# Tuning a minibinder against SepF

The starting design is a helical minibinder of 93 residues, modelled with its first, second and fourth helices against the cell division protein SepF from Acholeplasmataceae. All structures and binding changes here are computed, not measured in a lab.

Target sequence: MGFFSKSKQQTTRELPNYQKESITNSFERIIFEHITTDEDEYIMTLAQELLSGNPLVLNFEEQSPDSANKIMAFLSGVIFAVEGQIVQISQKVFLFAREQDFKDGTLKQFIDEYKE

Starting binder: SIESFTREELARRFERFAASTRRFIAAAKEEGGAEGEAVARRLEAQLAVFHELADIVLRYYENPEEAEAELQRKLQDPVYRYVYGIAQFLMVD

In silico complex, binder last:
Amino acid sequence: MGFFSKSKQQTTRELPNYQKESITNSFERIIFEHITTDEDEYIMTLAQELLSGNPLVLNFEEQSPDSANKIMAFLSGVIFAVEGQIVQISQKVFLFAREQDFKDGTLKQFIDEYKE
Amino acid sequence: SIESFTREELARRFERFAASTRRFIAAAKEEGGAEGEAVARRLEAQLAVFHELADIVLRYYENPEEAEAELQRKLQDPVYRYVYGIAQFLMVD
Repeated sequence: MGFFSKSKQQTTRELPNYQKESITNSFERIIFEHITTDEDEYIMTLAQELLSGNPLVLNFEEQSPDSANKIMAFLSGVIFAVEGQIVQISQKVFLFAREQDFKDGTLKQFIDEYKE
Repeated sequence: SIESFTREELARRFERFAASTRRFIAAAKEEGGAEGEAVARRLEAQLAVFHELADIVLRYYENPEEAEAELQRKLQDPVYRYVYGIAQFLMVD
């Protein structure tokens, strides 16, 4: 079906400008990504966003087990370094966030609404 | 995927997200100040885009070719591409 953009994961991801300008809560900083590639540069971009305070909600539905494991292994190392958490939302969807991004309670609220 | 849901099931998932977002908006307004009002305005703008995309996705159950054409037009805008990621998240079984 064509409801999924064929080039969405391959194009420059653009964040709303509000994430650059002011105090934000962690829920509004969540980056939702449907993963279609495991290229090193893309993985590094995800890590940079995570370290910058943008929680990641990553959907691995279209990834092979090997590709998903590559991305998960890299991001697990980053999460360990910042004492963050990885939370499984569903079988193929995971949330990644730094410890400090959990402090305002908005990520826990999101998780409680959608974890199944 | 959209095939994993009836129209009604998917509409409920979209509405649950909208309701959750409205609670975040209300909380930001209650905190107040310039920062709280700015968060609320940004989330209101995001929710408006989400409603447009949700509406397009739900029309797939009635006219998939029309829905697809409209979706492709909206996804020319990077803000819509970002918010569409939320809709995709909600279409995961």

On binder helix 1, F17 and F24 rest against target F27. On helix 2, R42 forms a salt bridge with target E28. Helix 4 sets I86 against target F32 and nestles F89 among target F32, V57, I89, V93, F110 and Y114.

Substitutions always refer to the binder. Each mutant is built on, and compared with, the current lead, initially the starting design.

## 1. F17R+V92L

Q: Binder F17 touches target F27, while V92, in the tail, meets target N59 and V93. Is predicted binding lower or higher after F17R+V92L?

A: Much lower. No reliable pose emerges. Placing a charge in an aromatic contact may be costly, though the larger leucine could also contribute.

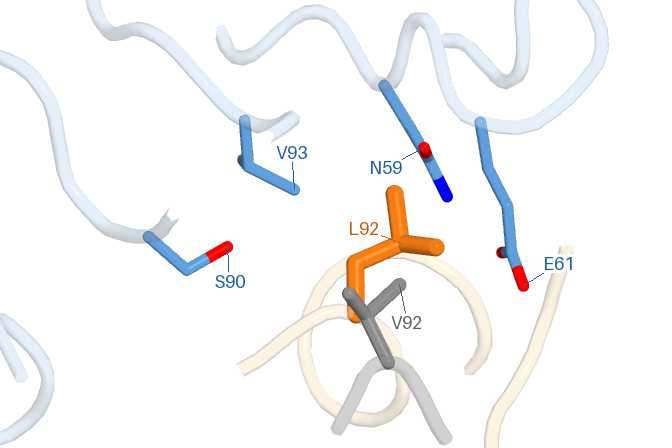
V92L overlaid on the earlier pose near target N59 and V93, with the old side chain gray, the new one orange and target residues blue. Throughout, dashed lines are the polar contacts of just the one model drawn; some don't hold up in repeat predictions, and the text doesn't count them.

## 2. S1D+F89L

Q: The binder's N-terminal S1 grazes target E61, and F89 fills the hydrophobic pocket around target F32. Is S1D+F89L worth pursuing?

A: No, it is predicted to bind far worse, and its placement is uncertain. Leucine may underfill the pocket, and aspartate may repel target E61.

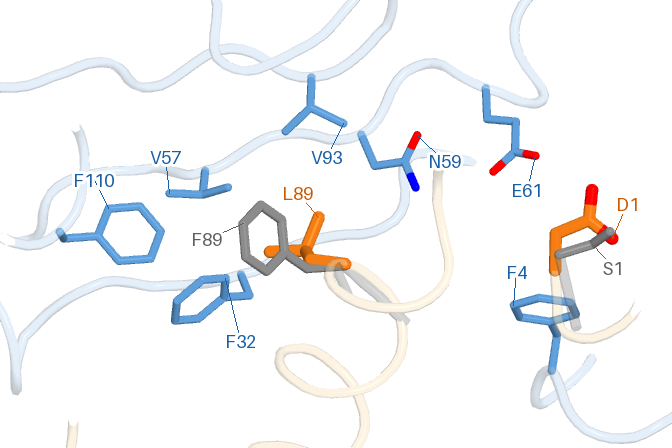
F89L and S1D overlaid on the earlier pose, with target F32, V57, E61 and F110.

## 3. F17H+F89Y

Q: Both substitutions keep a ring, one beside target F27 and one in the pocket. How does F17H+F89Y bind compared with the current lead?

A: Far more weakly, by prediction, with no dependable pose. Both new rings carry polar groups, which probably suit these greasy surroundings poorly.

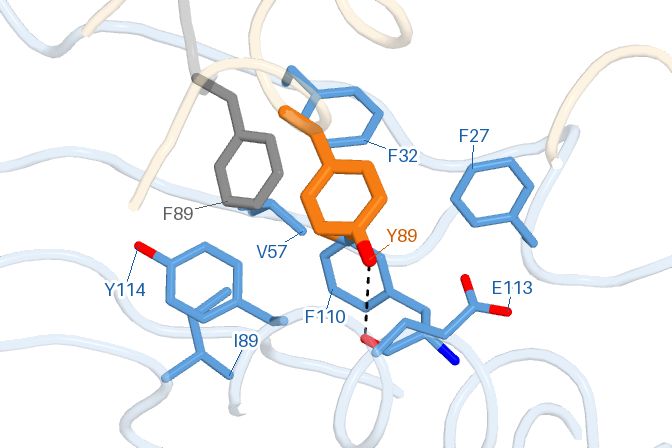
F89Y with target F32, V57, I89, F110 and Y114.

## 4. S20R+Y60S

Q: S20 on helix 1 brushes target E113 and Y114, while Y60 on helix 2 makes no lasting contact. Does S20R+Y60S raise, lower or preserve predicted binding?

A: It lowers it. The complex is too uncertain to show why. Arginine might crowd the interface, or losing tyrosine might unsettle the binder's fold.

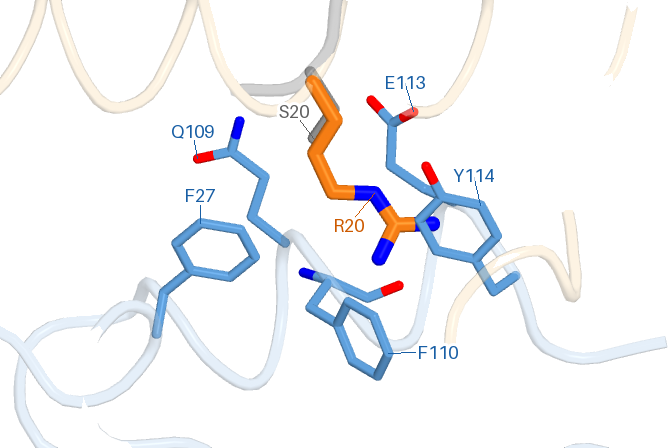
S20R overlaid on the earlier pose near target F27, E113 and Y114.

## 5. E35D+Q46R

Q: On helix 2, E35 and Q46 only skim target I23 and Y18, respectively. Is modelled binding lower or higher after E35D+Q46R?

A: Much higher, making this the current lead. D35 settles against target I23, and R46 lies along target E28, hydrogen bonding to its backbone. Firming up two marginal contacts plausibly anchors the helix, though their contributions cannot be separated.

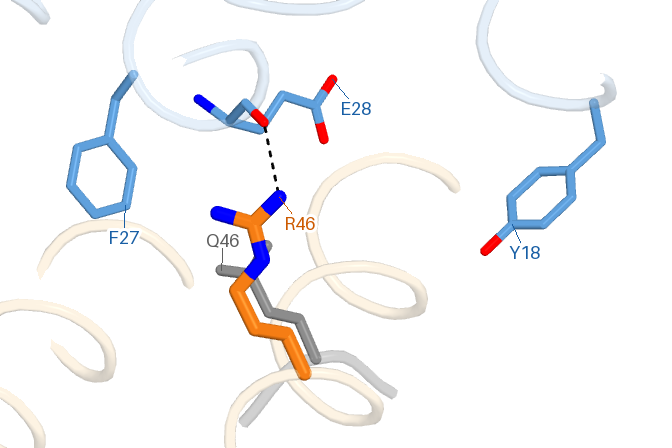
Q46R with target Y18, F27 and E28.

## 6. R16W+G85A

Q: R16 on helix 1 now hydrogen bonds to the backbone of target E113, and G85 on helix 4 just reaches target F32. Is R16W+G85A worth pursuing?

A: No, predicted binding is worse. W16 leans on target E113 and Y114, and A85 on target F32, but the pose moves and R46 loses its packing against target E28. The added bulk may cost more in polar bonding and fit than it returns.

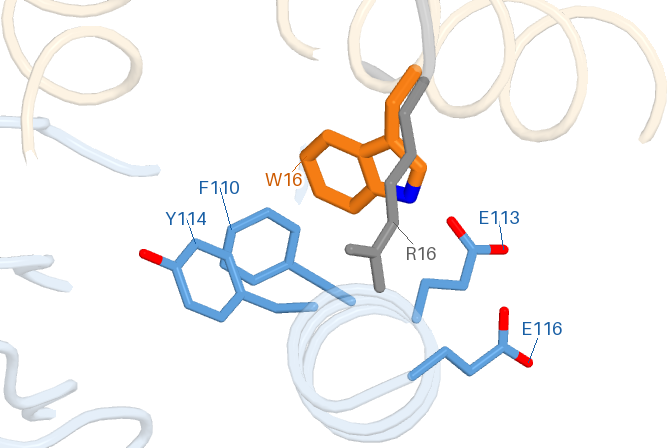
R16W with target F110, E113 and Y114.

## 7. S1A+R46K

Q: The backbone of S1 hydrogen bonds to target E61, while R46 holds target E28. How does S1A+R46K compare with the current lead?

A: It is predicted to bind far more weakly. Both hydrogen bonds survive, but lysine lacks arginine's packing. The binder shifts, losing contacts from F24, R42 and V92 to target F110, I23 and N59, respectively. Positive charge alone seems insufficient at position 46.

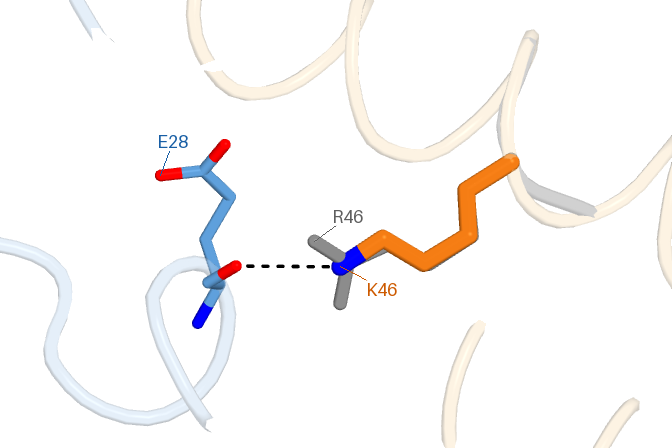
R46K beside target E28, with the old binder overlaid on the new pose.

## 8. S20L+V39Q

Q: S20 hydrogen bonds to target E113, and V39 on helix 2 rests against target E28. Does S20L+V39Q raise, lower or preserve computed binding?

A: It raises it, and both substitutions carry forward. L20 reaches target F27, F110 and E113, Q39 hydrogen bonds to target E28, and binder R16 gains a salt bridge to target E113. Each probably suits its neighbors better: leucine beside aromatic rings, an amide beside an acid.

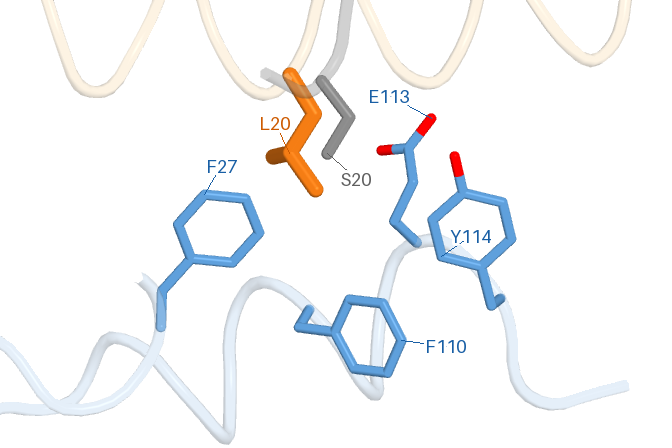
S20L with target F27, F110, E113 and Y114.

## 9. Q39S+Y82R

Q: Q39 bonds to target E28. Y82 on helix 4 touches target P16 and Y18 and hydrogen bonds to the backbone of target I30. Is predicted binding lower or higher after Q39S+Y82R?

A: Higher, so this becomes the current lead. S39 keeps its hydrogen bond, and R82 lies against target I31. The binder repositions, bringing T21 and L43 onto target F27 and R42 against target E28, so the benefit may come from overall seating.

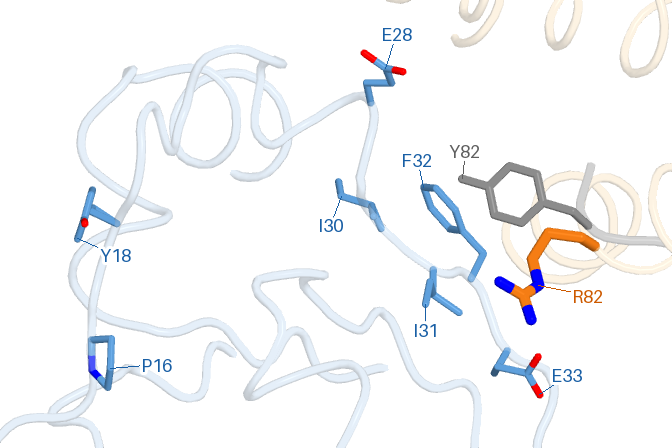
Y82R with target P16, Y18, I30 and I31.

## 10. F24R+I86E

Q: F24 contacts target F27, T106 and Q109, and I86 covers target F32. Is F24R+I86E worth pursuing?

A: No, it is expected to bind far worse, and no convincing complex forms. Burying charges against the target's phenylalanines likely carries a steep cost in shedding water.

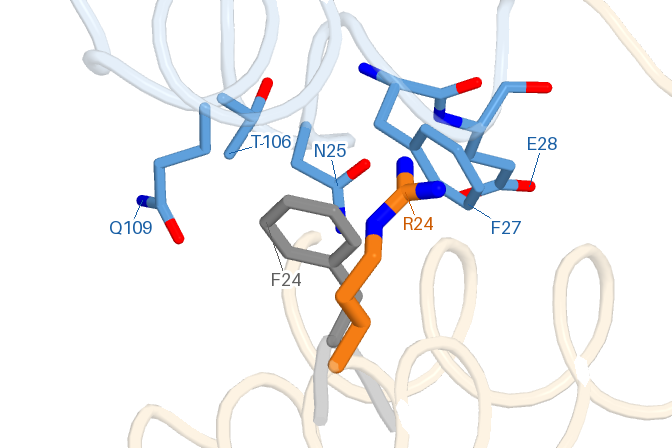
F24R overlaid on the earlier pose near target F27, T106 and Q109.

## 11. L20G+S39R

Q: L20 sits against target F27 and F110, while S39 bonds to target E28. How does L20G+S39R compare with the current lead?

A: Its modelled binding is far weaker, with the pose unresolved. Glycine removes a hydrophobic side chain and may loosen the helix, while arginine may be too large for serine's spot.

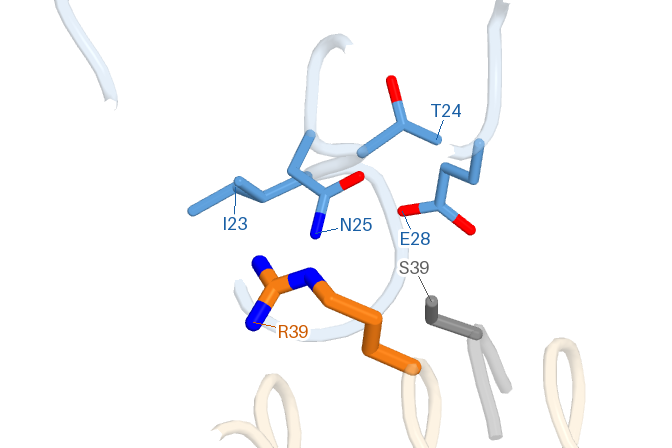
S39R with target I23, T24, N25 and E28.

## 12. R23M+F24M

Q: R23 on helix 1 now only grazes target Q109 and E113, and F24 meets target F27, T106 and Q109. Does R23M+F24M raise, lower or preserve predicted binding?

A: It roughly preserves it, and the current lead stays. M23 makes no persistent contact, while M24 keeps all of phenylalanine's partners. A flexible hydrophobic chain can apparently stand in for this ring.

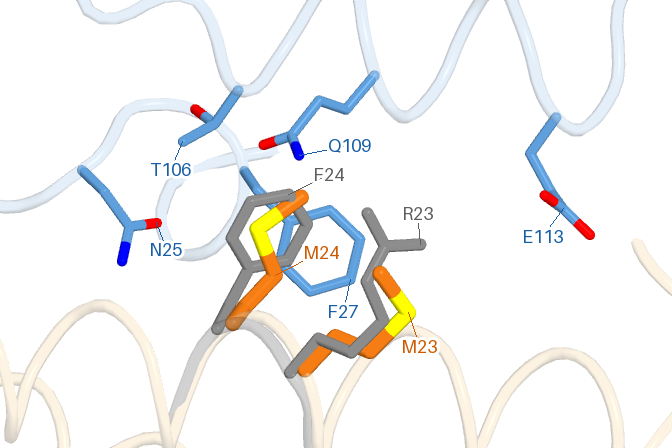
F24M and R23M with target F27, T106, Q109 and E113.

## 13. L20W+L90N

Q: L20 touches target F27 and F110, and L90 on helix 4 touches target Y114. Is computed binding lower or higher after L20W+L90N?

A: Lower. W20 additionally reaches target Q109, E113 and Y114, but binder T21, F24 and D35 lose contacts, and N90 scarcely meets target Y114. Tryptophan may displace its neighbors while asparagine gives up useful hydrophobic surface.

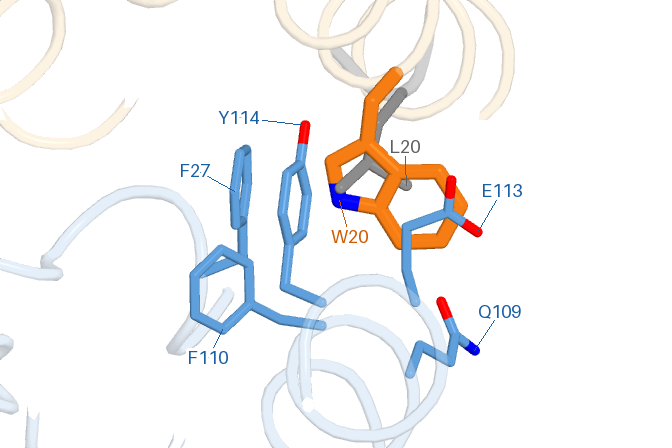
L20W with target F27, Q109, F110, E113 and Y114.

## 14. S39Q+F89N

Q: S39 bonds to target E28, and F89 spans the pocket from target F32 to Y114. Is S39Q+F89N worth pursuing?

A: No, predicted binding is far worse. Q39 retains the hydrogen bond, but N89 touches only target F32. Since glutamine served at position 39 in an earlier lead, the vacated pocket is the likelier cause.

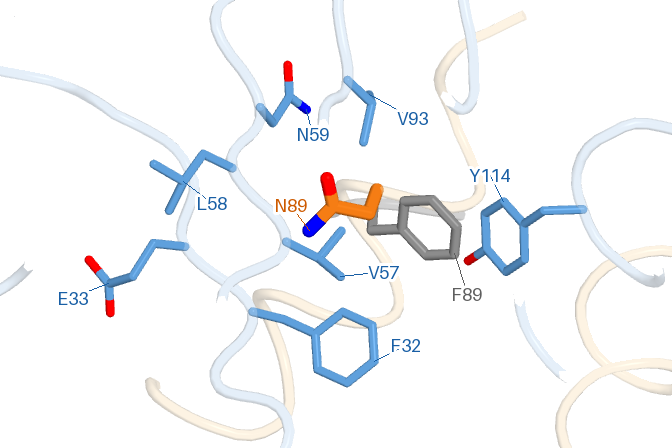
F89N with target F32, V57, V93 and Y114.

## 15. L20E+G85A

Q: L20 lies against target F27 and F110, and G85 skims target F32. How does L20E+G85A compare with the current lead?

A: It is predicted to bind more weakly. E20 keeps target F27 but loses F110 and sits near target E113, suggesting charge repulsion. A85 contacts target F32 and E33 and may share the blame, having also appeared in mutant 6.

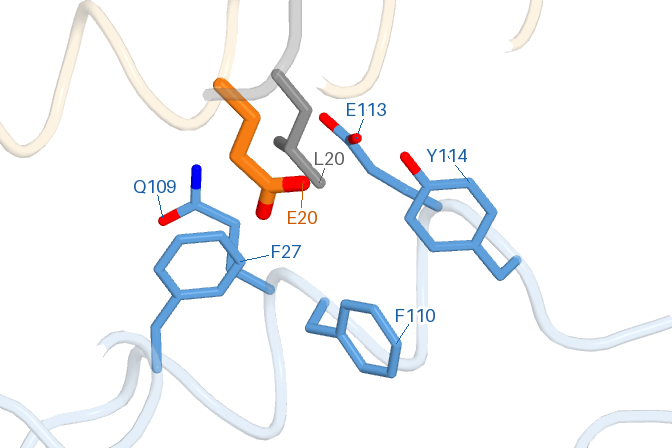
L20E with target F27, F110 and E113.

## 16. R13H+R46Y

Q: R13 on helix 1 brushes target Y114, and R46 bonds to the backbone of target E28. Does R13H+R46Y raise, lower or preserve modelled binding?

A: It lowers it. H13 remains peripheral, Y46 finds no stable partner, and binder R42 stops packing against target E28. A loosened hold on that glutamate is the probable explanation.

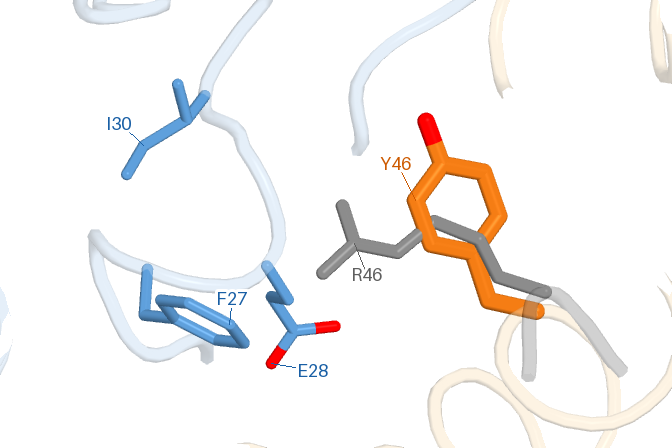
R46Y with target F27, E28 and I30.

## 17. T21W+F89G

Q: T21 on helix 1 rests on target F27, and F89 occupies the hydrophobic pocket. Is predicted binding lower or higher after T21W+F89G?

A: Much lower, with no trustworthy pose. Glycine presumably leaves the pocket empty, and tryptophan may not fit beside target F27.

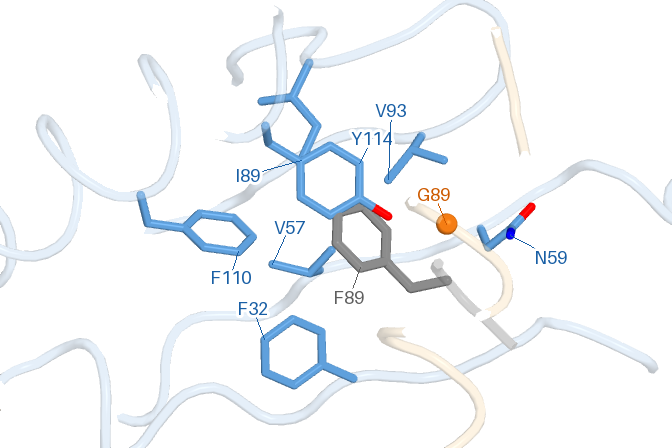
F89G with target F32, V57, I89, V93, F110 and Y114.

## 18. S1N+I86S

Q: S1 lightly touches target E61, and I86 sits on target F32. Is S1N+I86S worth pursuing?

A: No, it is expected to bind far worse. Both positions keep their partners, but the pose shifts, and L20 and R42 lose packing with target F27 and E28, respectively. Isoleucine's bulk may help seat the whole binder.

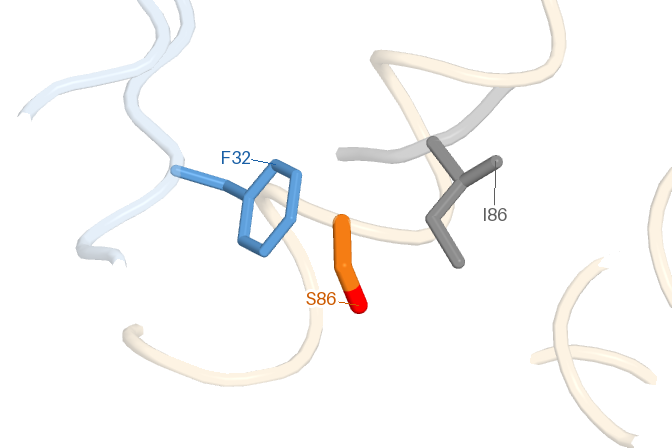
I86S beside target F32.

## What SepF wants from a binder

The best design is mutant 9, which carries S20L+E35D+V39S+Q46R+Y82R relative to the start and is predicted to bind far better.

Its sequence: SIESFTREELARRFERFAALTRRFIAAAKEEGGADGEASARRLEARLAVFHELADIVLRYYENPEEAEAELQRKLQDPVYRRVYGIAQFLMVD

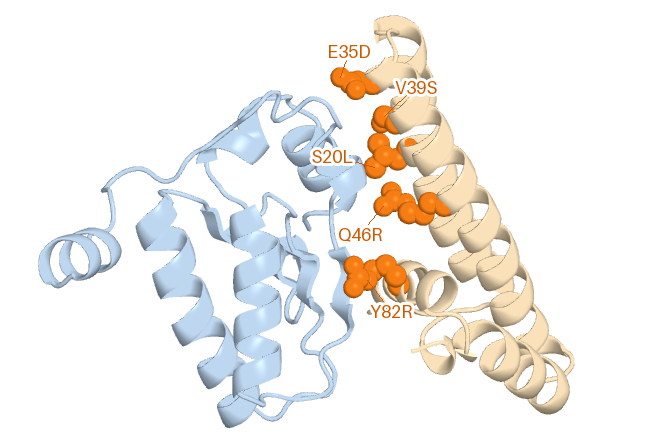
The final complex, with the target pale blue, the binder pale orange and side chains that differ from the start as orange spheres.

The predictions favor a hydrophobic center with closely fitted side chains. On helix 4, that means phenylalanine at binder position 89, flanked by I86 on target F32 and L90 on target Y114. Every mutant replacing F89 fares far worse, even with leucine or tyrosine. Around target F27, they favor binder F17, a midsized hydrophobic residue such as leucine at 20, and phenylalanine or methionine at 24.

The favored polar contacts gather on target E28: a salt bridge from binder R42, a hydrogen bond from serine or glutamine at 39, and a bond to its backbone from arginine at 46. Binder R16 pairs with target E113, while D35 and R82 rest on target I23 and I31.

Because the substitutions come in pairs, these individual preferences remain inferences. Taken together, the predictions argue against putting charges on the target's aromatic patches, shrinking the hydrophobic anchors, placing an acid near target E113, or adding bulk that gains local contacts at its neighbors' expense.